Side-chain preferences of a nanobody against a DUF2508 domain-containing protein

A leucine ends the target chain, and it lies in a loop at a site that is otherwise mostly helical, where aromatic and aliphatic side chains mix with charged ones. The target is a DUF2508 domain-containing protein from Bacillota, or possibly one domain of it, and the binder is a nanobody (VHH).

Target sequence: MDEKVAFPAIIEELITNAKGNTQAFRSAIDKDDKLFLSGKQLAYYEVLLTIHNRLVSADEELKDYGLDICLEKEIL

Starting nanobody: QVQLVESGGGPVEAGGSLRLSCAASGRNVDDLNVAWFRQAPGKEREFLSVLLRIFGLLSIADSVKGRFTMSRDPAKITVYLQMNGLKPEDTAVYYCAAVDELYVVGILDPDEYDDWGQGTQVTVSS

Here is the predicted structure of the unmutated complex.
Amino acid sequence: MDEKVAFPAIIEELITNAKGNTQAFRSAIDKDDKLFLSGKQLAYYEVLLTIHNRLVSADEELKDYGLDICLEKEIL
Amino acid sequence: QVQLVESGGGPVEAGGSLRLSCAASGRNVDDLNVAWFRQAPGKEREFLSVLLRIFGLLSIADSVKGRFTMSRDPAKITVYLQMNGLKPEDTAVYYCAAVDELYVVGILDPDEYDDWGQGTQVTVSS
């Protein structure tokens, strides 16, 4: 698959999955489950932040990748 | 519970710098999520930055990224907010807040923080 098509689609899927994990966290009652889901959420945030920073370093347009967002607001 | 006391606020000219301090009595700040918020007159509290207890991760709001940063002292009882390139729109009461929780979800929400300082006024003149 052409990386110009696949990479934005991968990023979109990561964001969707991260938001799904937020919903799982808020629905969970058990403290161990909530802690596990919080760790998973932090991993999503760190992966997306890494991608964001590498795109900025490469002078890429964040909007082309759906990353012209506040990751802290959207993912945490 | 932890008691938090902010200091270092005051008047400053536009383009200037200030360093705010938040002293946490009785607790090691490494054991807490510690955040800075600000509230301008007539506005809701705005998240600025958080130093997470898990891995010591620092997150800074986009609105102040590149101008503000957060750190803690080696004794781990004080956190700092370094503010550079101050603008009149930075005029606000600045608060530190803390919570003894491992969760990272909701860290921008003031309601997630259990302990708050009294606030320190920062006034930036043009």

All structures and binding outcomes described here are computational predictions, not measurements. Each design applies one or more swaps to the current lead, the best nanobody so far, and is judged against it. Residues are numbered sequentially along each chain, with no antibody numbering scheme.

1. V105A, in CDR3 of the starting nanobody, is predicted to be harmful. Alanine lacks the two methyl groups of valine and offers less nonpolar surface. Neither version can be placed reliably on the target, however, so contacts cannot explain the result.

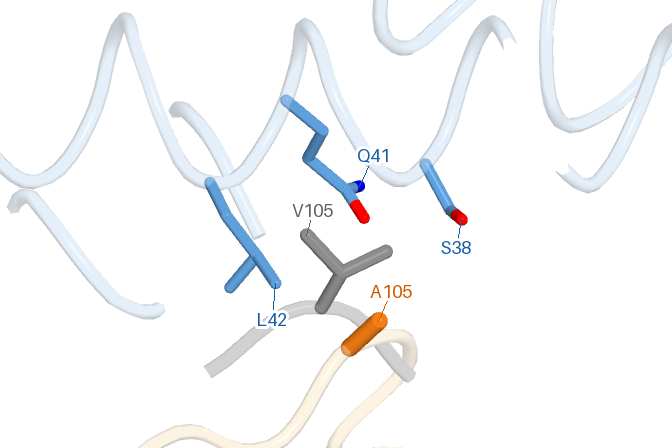
V105A near target Ser38, Gln41 and Leu42, with the old binder laid onto the new pose; in close-ups the old side chain is gray, the new one orange and target residues blue. Throughout, dashed lines are the polar contacts of just the one model drawn; the text follows the consensus of the predictions, so the two can differ.

2. R53K, in CDR2, is predicted to be helpful, and this design becomes the current lead. The swap keeps the positive charge while exchanging a broad guanidinium group for a compact amine. The nanobody now has a defined position, but its Lys53 makes no consistent contact with the target, so any benefit is probably indirect.

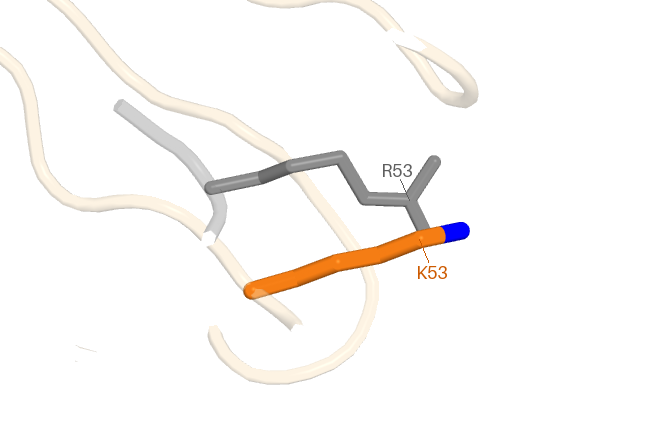
R53K, with no target residue near enough to be drawn.

3. The CDR3 swap L108N is predicted to be very harmful. In the current lead, Leu108 rests against target Glu72 and Lys73, whereas with asparagine the placement becomes uncertain. Both target residues have hydrocarbon stems beneath their charged tips, which plausibly suit leucine better than a short polar amide.

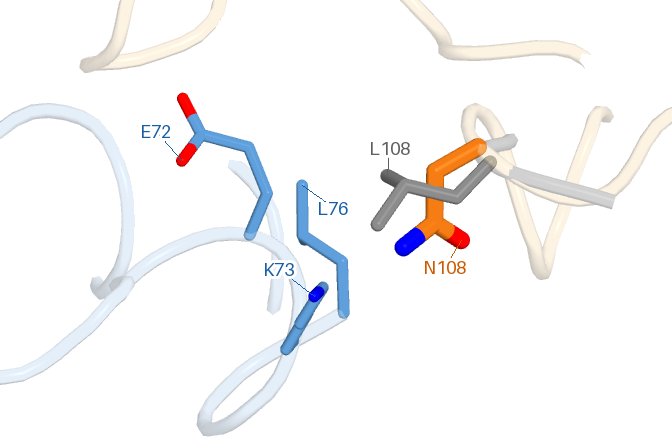
L108N laid onto the earlier design's pose, beside target Glu72, Lys73 and Leu76.

4. Together, the CDR3 swaps E101H+I107V are predicted to be helpful, and both are carried forward. Binder position 101 loses its negative charge but has no stable target contact before or after. Ile107 touches target Leu76, which the shorter valine no longer holds. Elsewhere, binder Leu58 gains target Leu76 and binder Leu102 gains target Leu35, while binder Val104 stops packing against target Ser38 and Gln41. The interface appears to resettle, and neither swap can be credited alone.

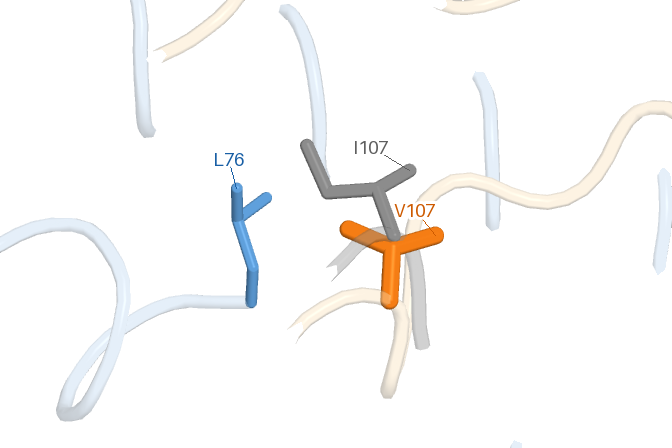
I107V beside target Leu76.

5. L58I+V105G, spanning CDR2 and CDR3, is predicted to be strongly harmful. Binder Leu58 lies against target Tyr45 and Leu76, and binder Val105 against target Phe25 and Gln41; after the swaps, no reliable arrangement remains. Isoleucine moves a branch next to the backbone and glycine removes a side chain altogether, so either could disturb the fit.

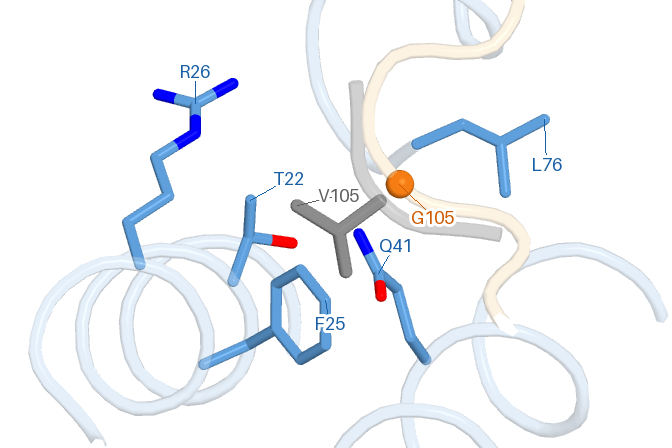
V105G among target Thr22, Phe25, Arg26, Gln41 and Leu76.

6. L108W is predicted to be very helpful and joins the current lead. Where leucine meets target Glu72 and Lys73, tryptophan lies against Lys73 and Leu76 and forms a hydrogen bond to the Leu76 backbone. Its indole offers a broad nonpolar face together with an NH donor, a pairing that seems to suit the end of the target chain. Binder Phe55 also gains target Tyr45, and binder Ile60 gains target Glu72 and Lys73. In exchange, binder Ser59 and Leu102 give up target Glu72 and Leu35, respectively.

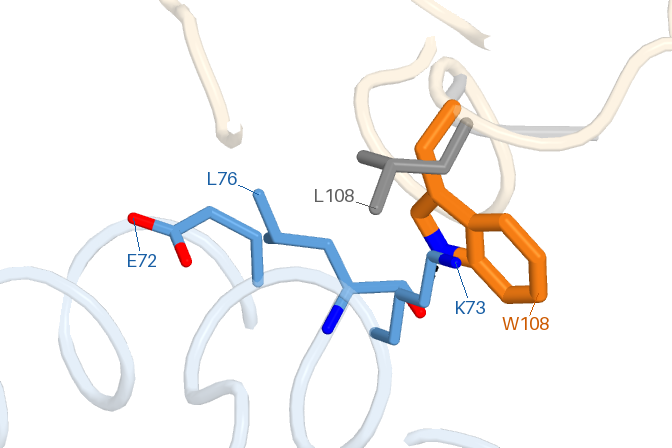
L108W with target Glu72, Lys73 and Leu76.

7. Made alone, V105G is predicted to be highly harmful. The valine that sits against target Phe25 and Gln41 is gone, and the nanobody no longer settles in a dependable position. Lost packing, perhaps with added loop flexibility, is a likely cause, and agrees with the earlier setback from shortening this side chain to alanine.

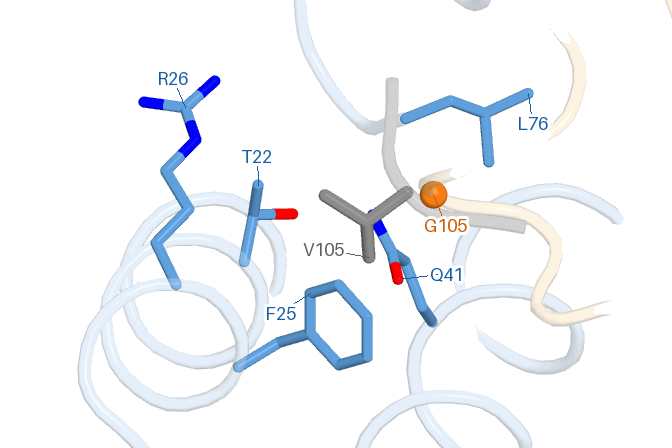
V105G with target Thr22, Phe25, Arg26, Gln41 and Leu76 around it.

8. For W108R, the predicted effect is very harmful. Tryptophan's packing with target Lys73 and Leu76, and its backbone hydrogen bond, give way to an uncertain placement. Arginine can donate hydrogen bonds too, but it lacks the broad nonpolar ring, and its charge may be unwelcome beside target Lys73.

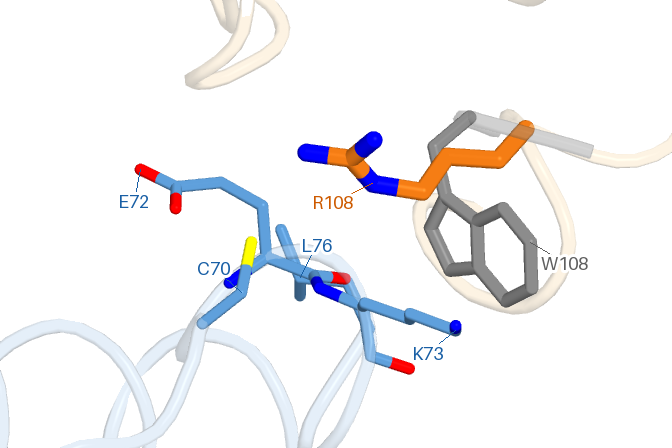
W108R near target Cys70, Glu72, Lys73 and Leu76.

9. W108Y is predicted to be strongly harmful. Tyrosine still meets target Lys73 but loses both the packing and the hydrogen bond with target Leu76. The salt bridge from binder Glu112 to target Arg26 also disappears. An aromatic ring alone seems insufficient, and the size of the indole and the position of its donor probably matter.

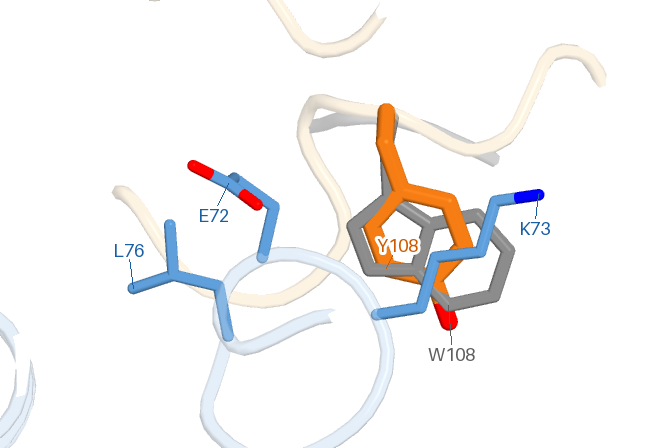
W108Y beside target Glu72, Lys73 and Leu76.

10. The pair V105L+W108R is predicted to be very harmful. It alters the binder's contacts with target Phe25 and Gln41 and with target Lys73 and Leu76, leaving no trustworthy model of the complex. Since W108R is highly damaging alone, this design says little about leucine at binder position 105.

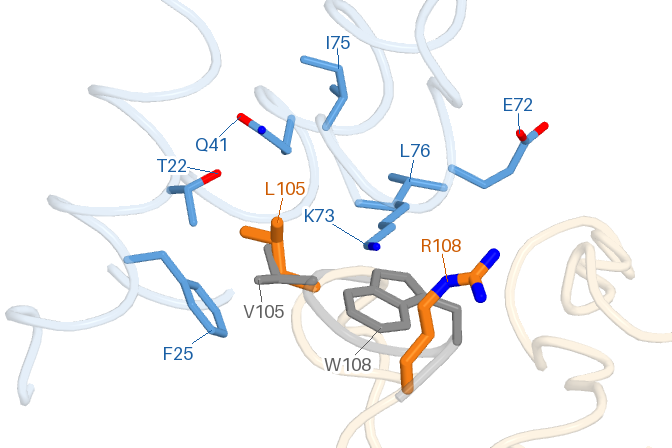
V105L+W108R with target Thr22, Phe25, Gln41, Glu72, Lys73, Ile75 and Leu76.

11. V105Q+W108Q is predicted to be highly harmful. Flexible polar amides replace the valine at target Phe25 and Gln41 and the tryptophan at target Lys73 and Leu76, and the placement becomes doubtful. Loss of nonpolar packing is a reasonable explanation, although the two effects cannot be separated.

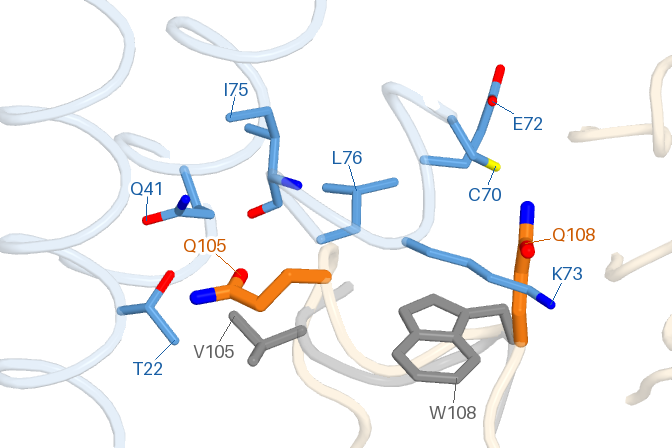
V105Q+W108Q laid onto the earlier design's pose, with target Thr22, Gln41, Cys70, Glu72, Lys73, Ile75 and Leu76.

12. In CDR3, G106Y is predicted to be very harmful. Glycine only grazes target Arg26 and Leu76, yet with tyrosine the nanobody cannot be positioned reliably. There may be no room for a ring, or the loop may need a backbone conformation that glycine adopts most easily.

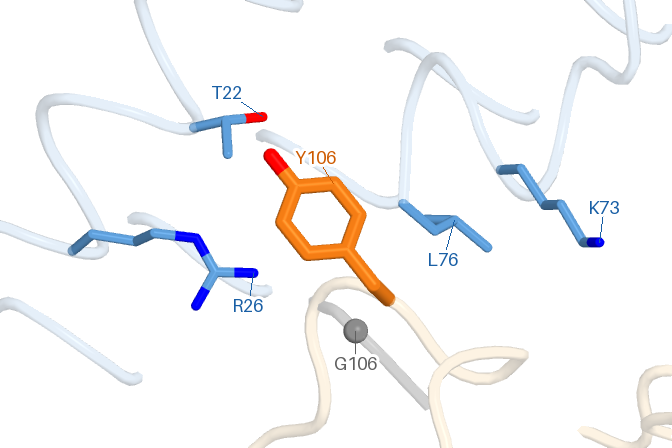
G106Y laid onto the earlier design's pose, near target Thr22, Arg26, Lys73 and Leu76.

13. The CDR3 combination Y103F+E112R is predicted to be strongly harmful. In the current lead, Tyr103 nestles among target Phe25, Lys34, Leu35 and Ser38, while binder Glu112 forms a salt bridge with target Arg26. The variant has no dependable placement. Reversing the charge could turn attraction into repulsion, but the missing tyrosine hydroxyl may also contribute.

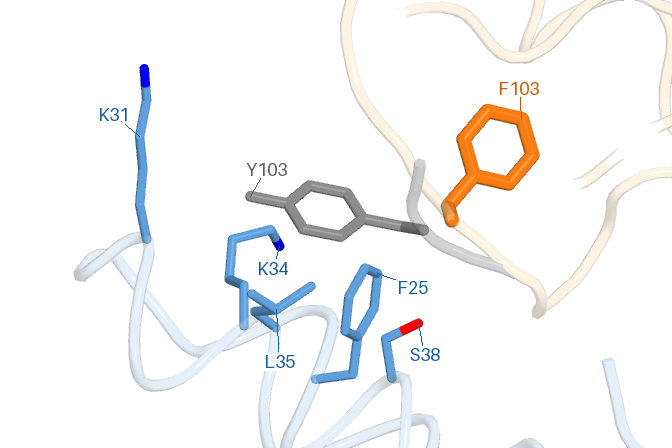
Y103F laid onto the earlier design's pose, among target Phe25, Lys31, Lys34, Leu35 and Ser38.

14. F55A+L58I, in CDR2, is predicted to be very harmful. Binder Phe55 covers target Leu42, Tyr45, Glu46 and Leu49, and binder Leu58 meets target Tyr45, Glu72 and Leu76; neither replacement holds a lasting contact. Binder Ile60 also loses target Glu72 and Lys73, and binder Glu112 loses its salt bridge. Binder Phe47 and Leu102 gain packing with target Glu72 and Leu35, respectively, and binder Ser59 hydrogen-bonds to target Tyr45, but these gains apparently cannot replace the CDR2 packing.

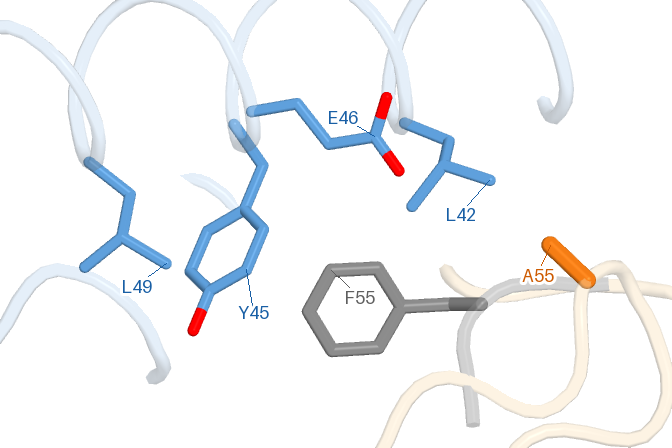
F55A opposite target Leu42, Tyr45, Glu46 and Leu49.

15. With L58Y+Y103W, the predicted effect is highly harmful. Binder Tyr58 keeps none of leucine's contacts, and binder Trp103 retains target Phe25 and Lys34 but not Leu35 or Ser38. Binder Phe55 loses target Tyr45 and Glu46, and target Glu72 trades binder Ile60 for Phe47. Binder Ser59 gains hydrogen bonds to target Tyr45 and Glu72. Either larger ring could be shifting the interface.

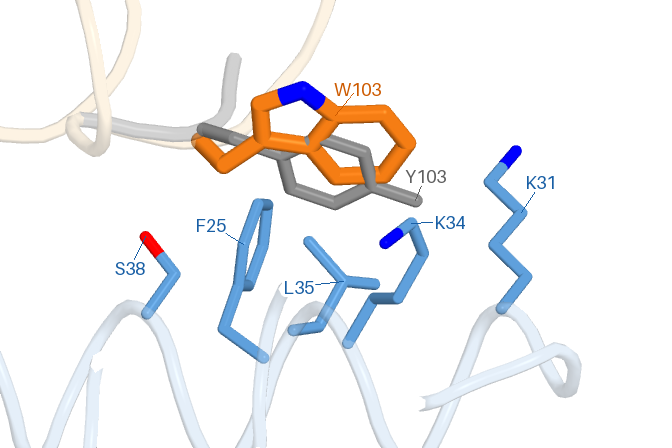
Y103W among target Phe25, Lys31, Lys34, Leu35 and Ser38.

16. By itself, Y103F is predicted to be harmful. Phenylalanine keeps tyrosine's packing with target Phe25, Lys34, Leu35 and Ser38, so local contacts do not explain the decline, though binder Glu112 loses its salt bridge to target Arg26. The penalty is smaller than in design 13, suggesting that E112R adds harm there.

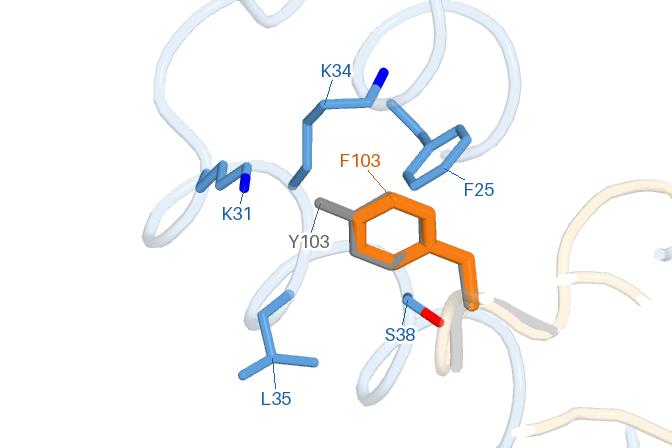
Y103F beside target Phe25, Lys31, Lys34, Leu35 and Ser38.

17. Y103V is predicted to be very harmful. Without the ring that spans target Phe25, Lys34, Leu35 and Ser38, the nanobody's position is unresolved. Valine is probably too short to bridge these residues, which would explain why phenylalanine costs less.

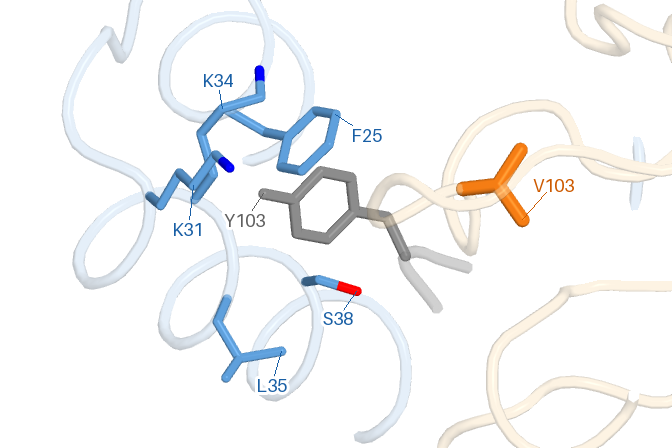
Y103V laid onto the earlier design's pose, with target Phe25, Lys31, Lys34, Leu35 and Ser38.

18. The single swap L58F is predicted to be strongly harmful. Phenylalanine loses leucine's hold on target Tyr45, Glu72 and Leu76, and binder Phe55 comes away from target Leu42, Tyr45 and Glu46. Binder Phe47, Ser59 and Leu102 gain the same contacts as in design 14. This recurring pattern suggests that CDR2 seats differently when position 58 lacks leucine's shape, even if it stays hydrophobic.

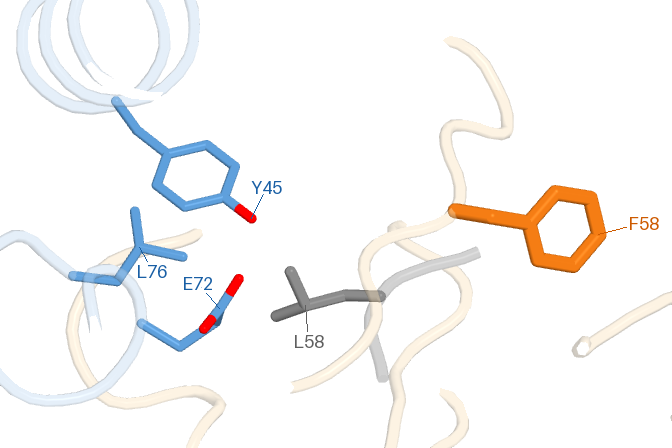
L58F near target Tyr45, Glu72 and Leu76.

19. W108E is predicted to be very harmful. The indole that engages target Lys73 and Leu76 is removed, and no convincing placement emerges. Glutamate might in principle pair with the lysine, but it provides neither a nonpolar face nor a hydrogen-bond donor, and target Glu72 may repel it.

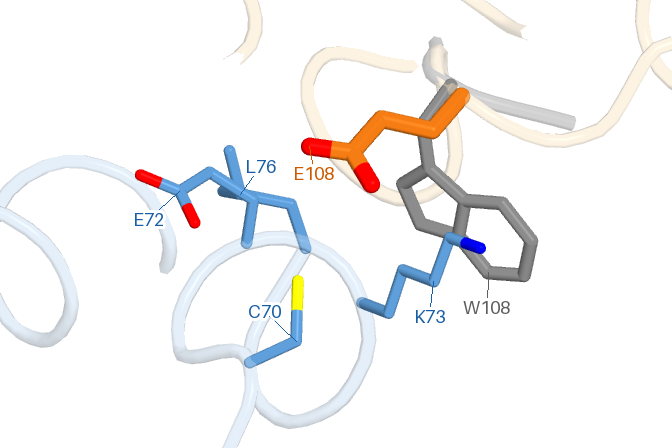
W108E laid onto the earlier design's pose, near target Cys70, Glu72, Lys73 and Leu76.

The best nanobody overall is design 6, which carries R53K+E101H+I107V+L108W. It is predicted to be far better than the start, and its interface is modelled with confidence.

Final nanobody: QVQLVESGGGPVEAGGSLRLSCAASGRNVDDLNVAWFRQAPGKEREFLSVLLKIFGLLSIADSVKGRFTMSRDPAKITVYLQMNGLKPEDTAVYYCAAVDHLYVVGVWDPDEYDDWGQGTQVTVSS

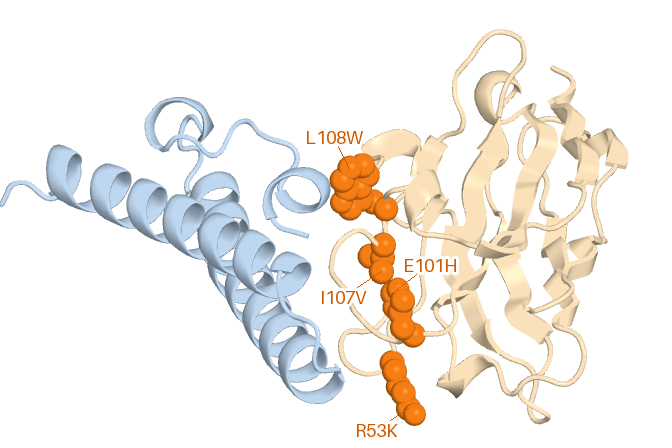
The whole final complex, with the target pale blue, the binder pale orange and side chains that differ from the start as orange spheres.

Against this target, the predictions favor closely fitted aromatic and aliphatic side chains, supported by a few polar links. In CDR3, they favor tryptophan at 108 to cover target Lys73 and Leu76 and bond to the backbone of the latter. They also favor tyrosine at 103 across target Phe25, Lys34, Leu35 and Ser38, valine at 105 against target Phe25 and Gln41, and glycine at 106. Binder Val104 adds packing with target Leu42 and Leu76 and a hydrogen bond from its own backbone to target Ser38, while the acidic binder Glu112 pairs with target Arg26.

In CDR2, the favored arrangement places the ring of binder Phe55 on target Leu42, Tyr45, Glu46 and Leu49, and binder Leu58 among target Tyr45, Glu72 and Leu76. Framework Ile60 extends this patch to target Cys70, Glu72 and Lys73. The case for binder Phe55, Ile60, Val104 and Glu112 rests mainly on modelled contacts, since none is swapped alone. The predictions disfavor shrinking binder positions 103 or 105, putting a ring at 58 or 106, and replacing the indole at 108 with a charged side chain, an amide or even tyrosine.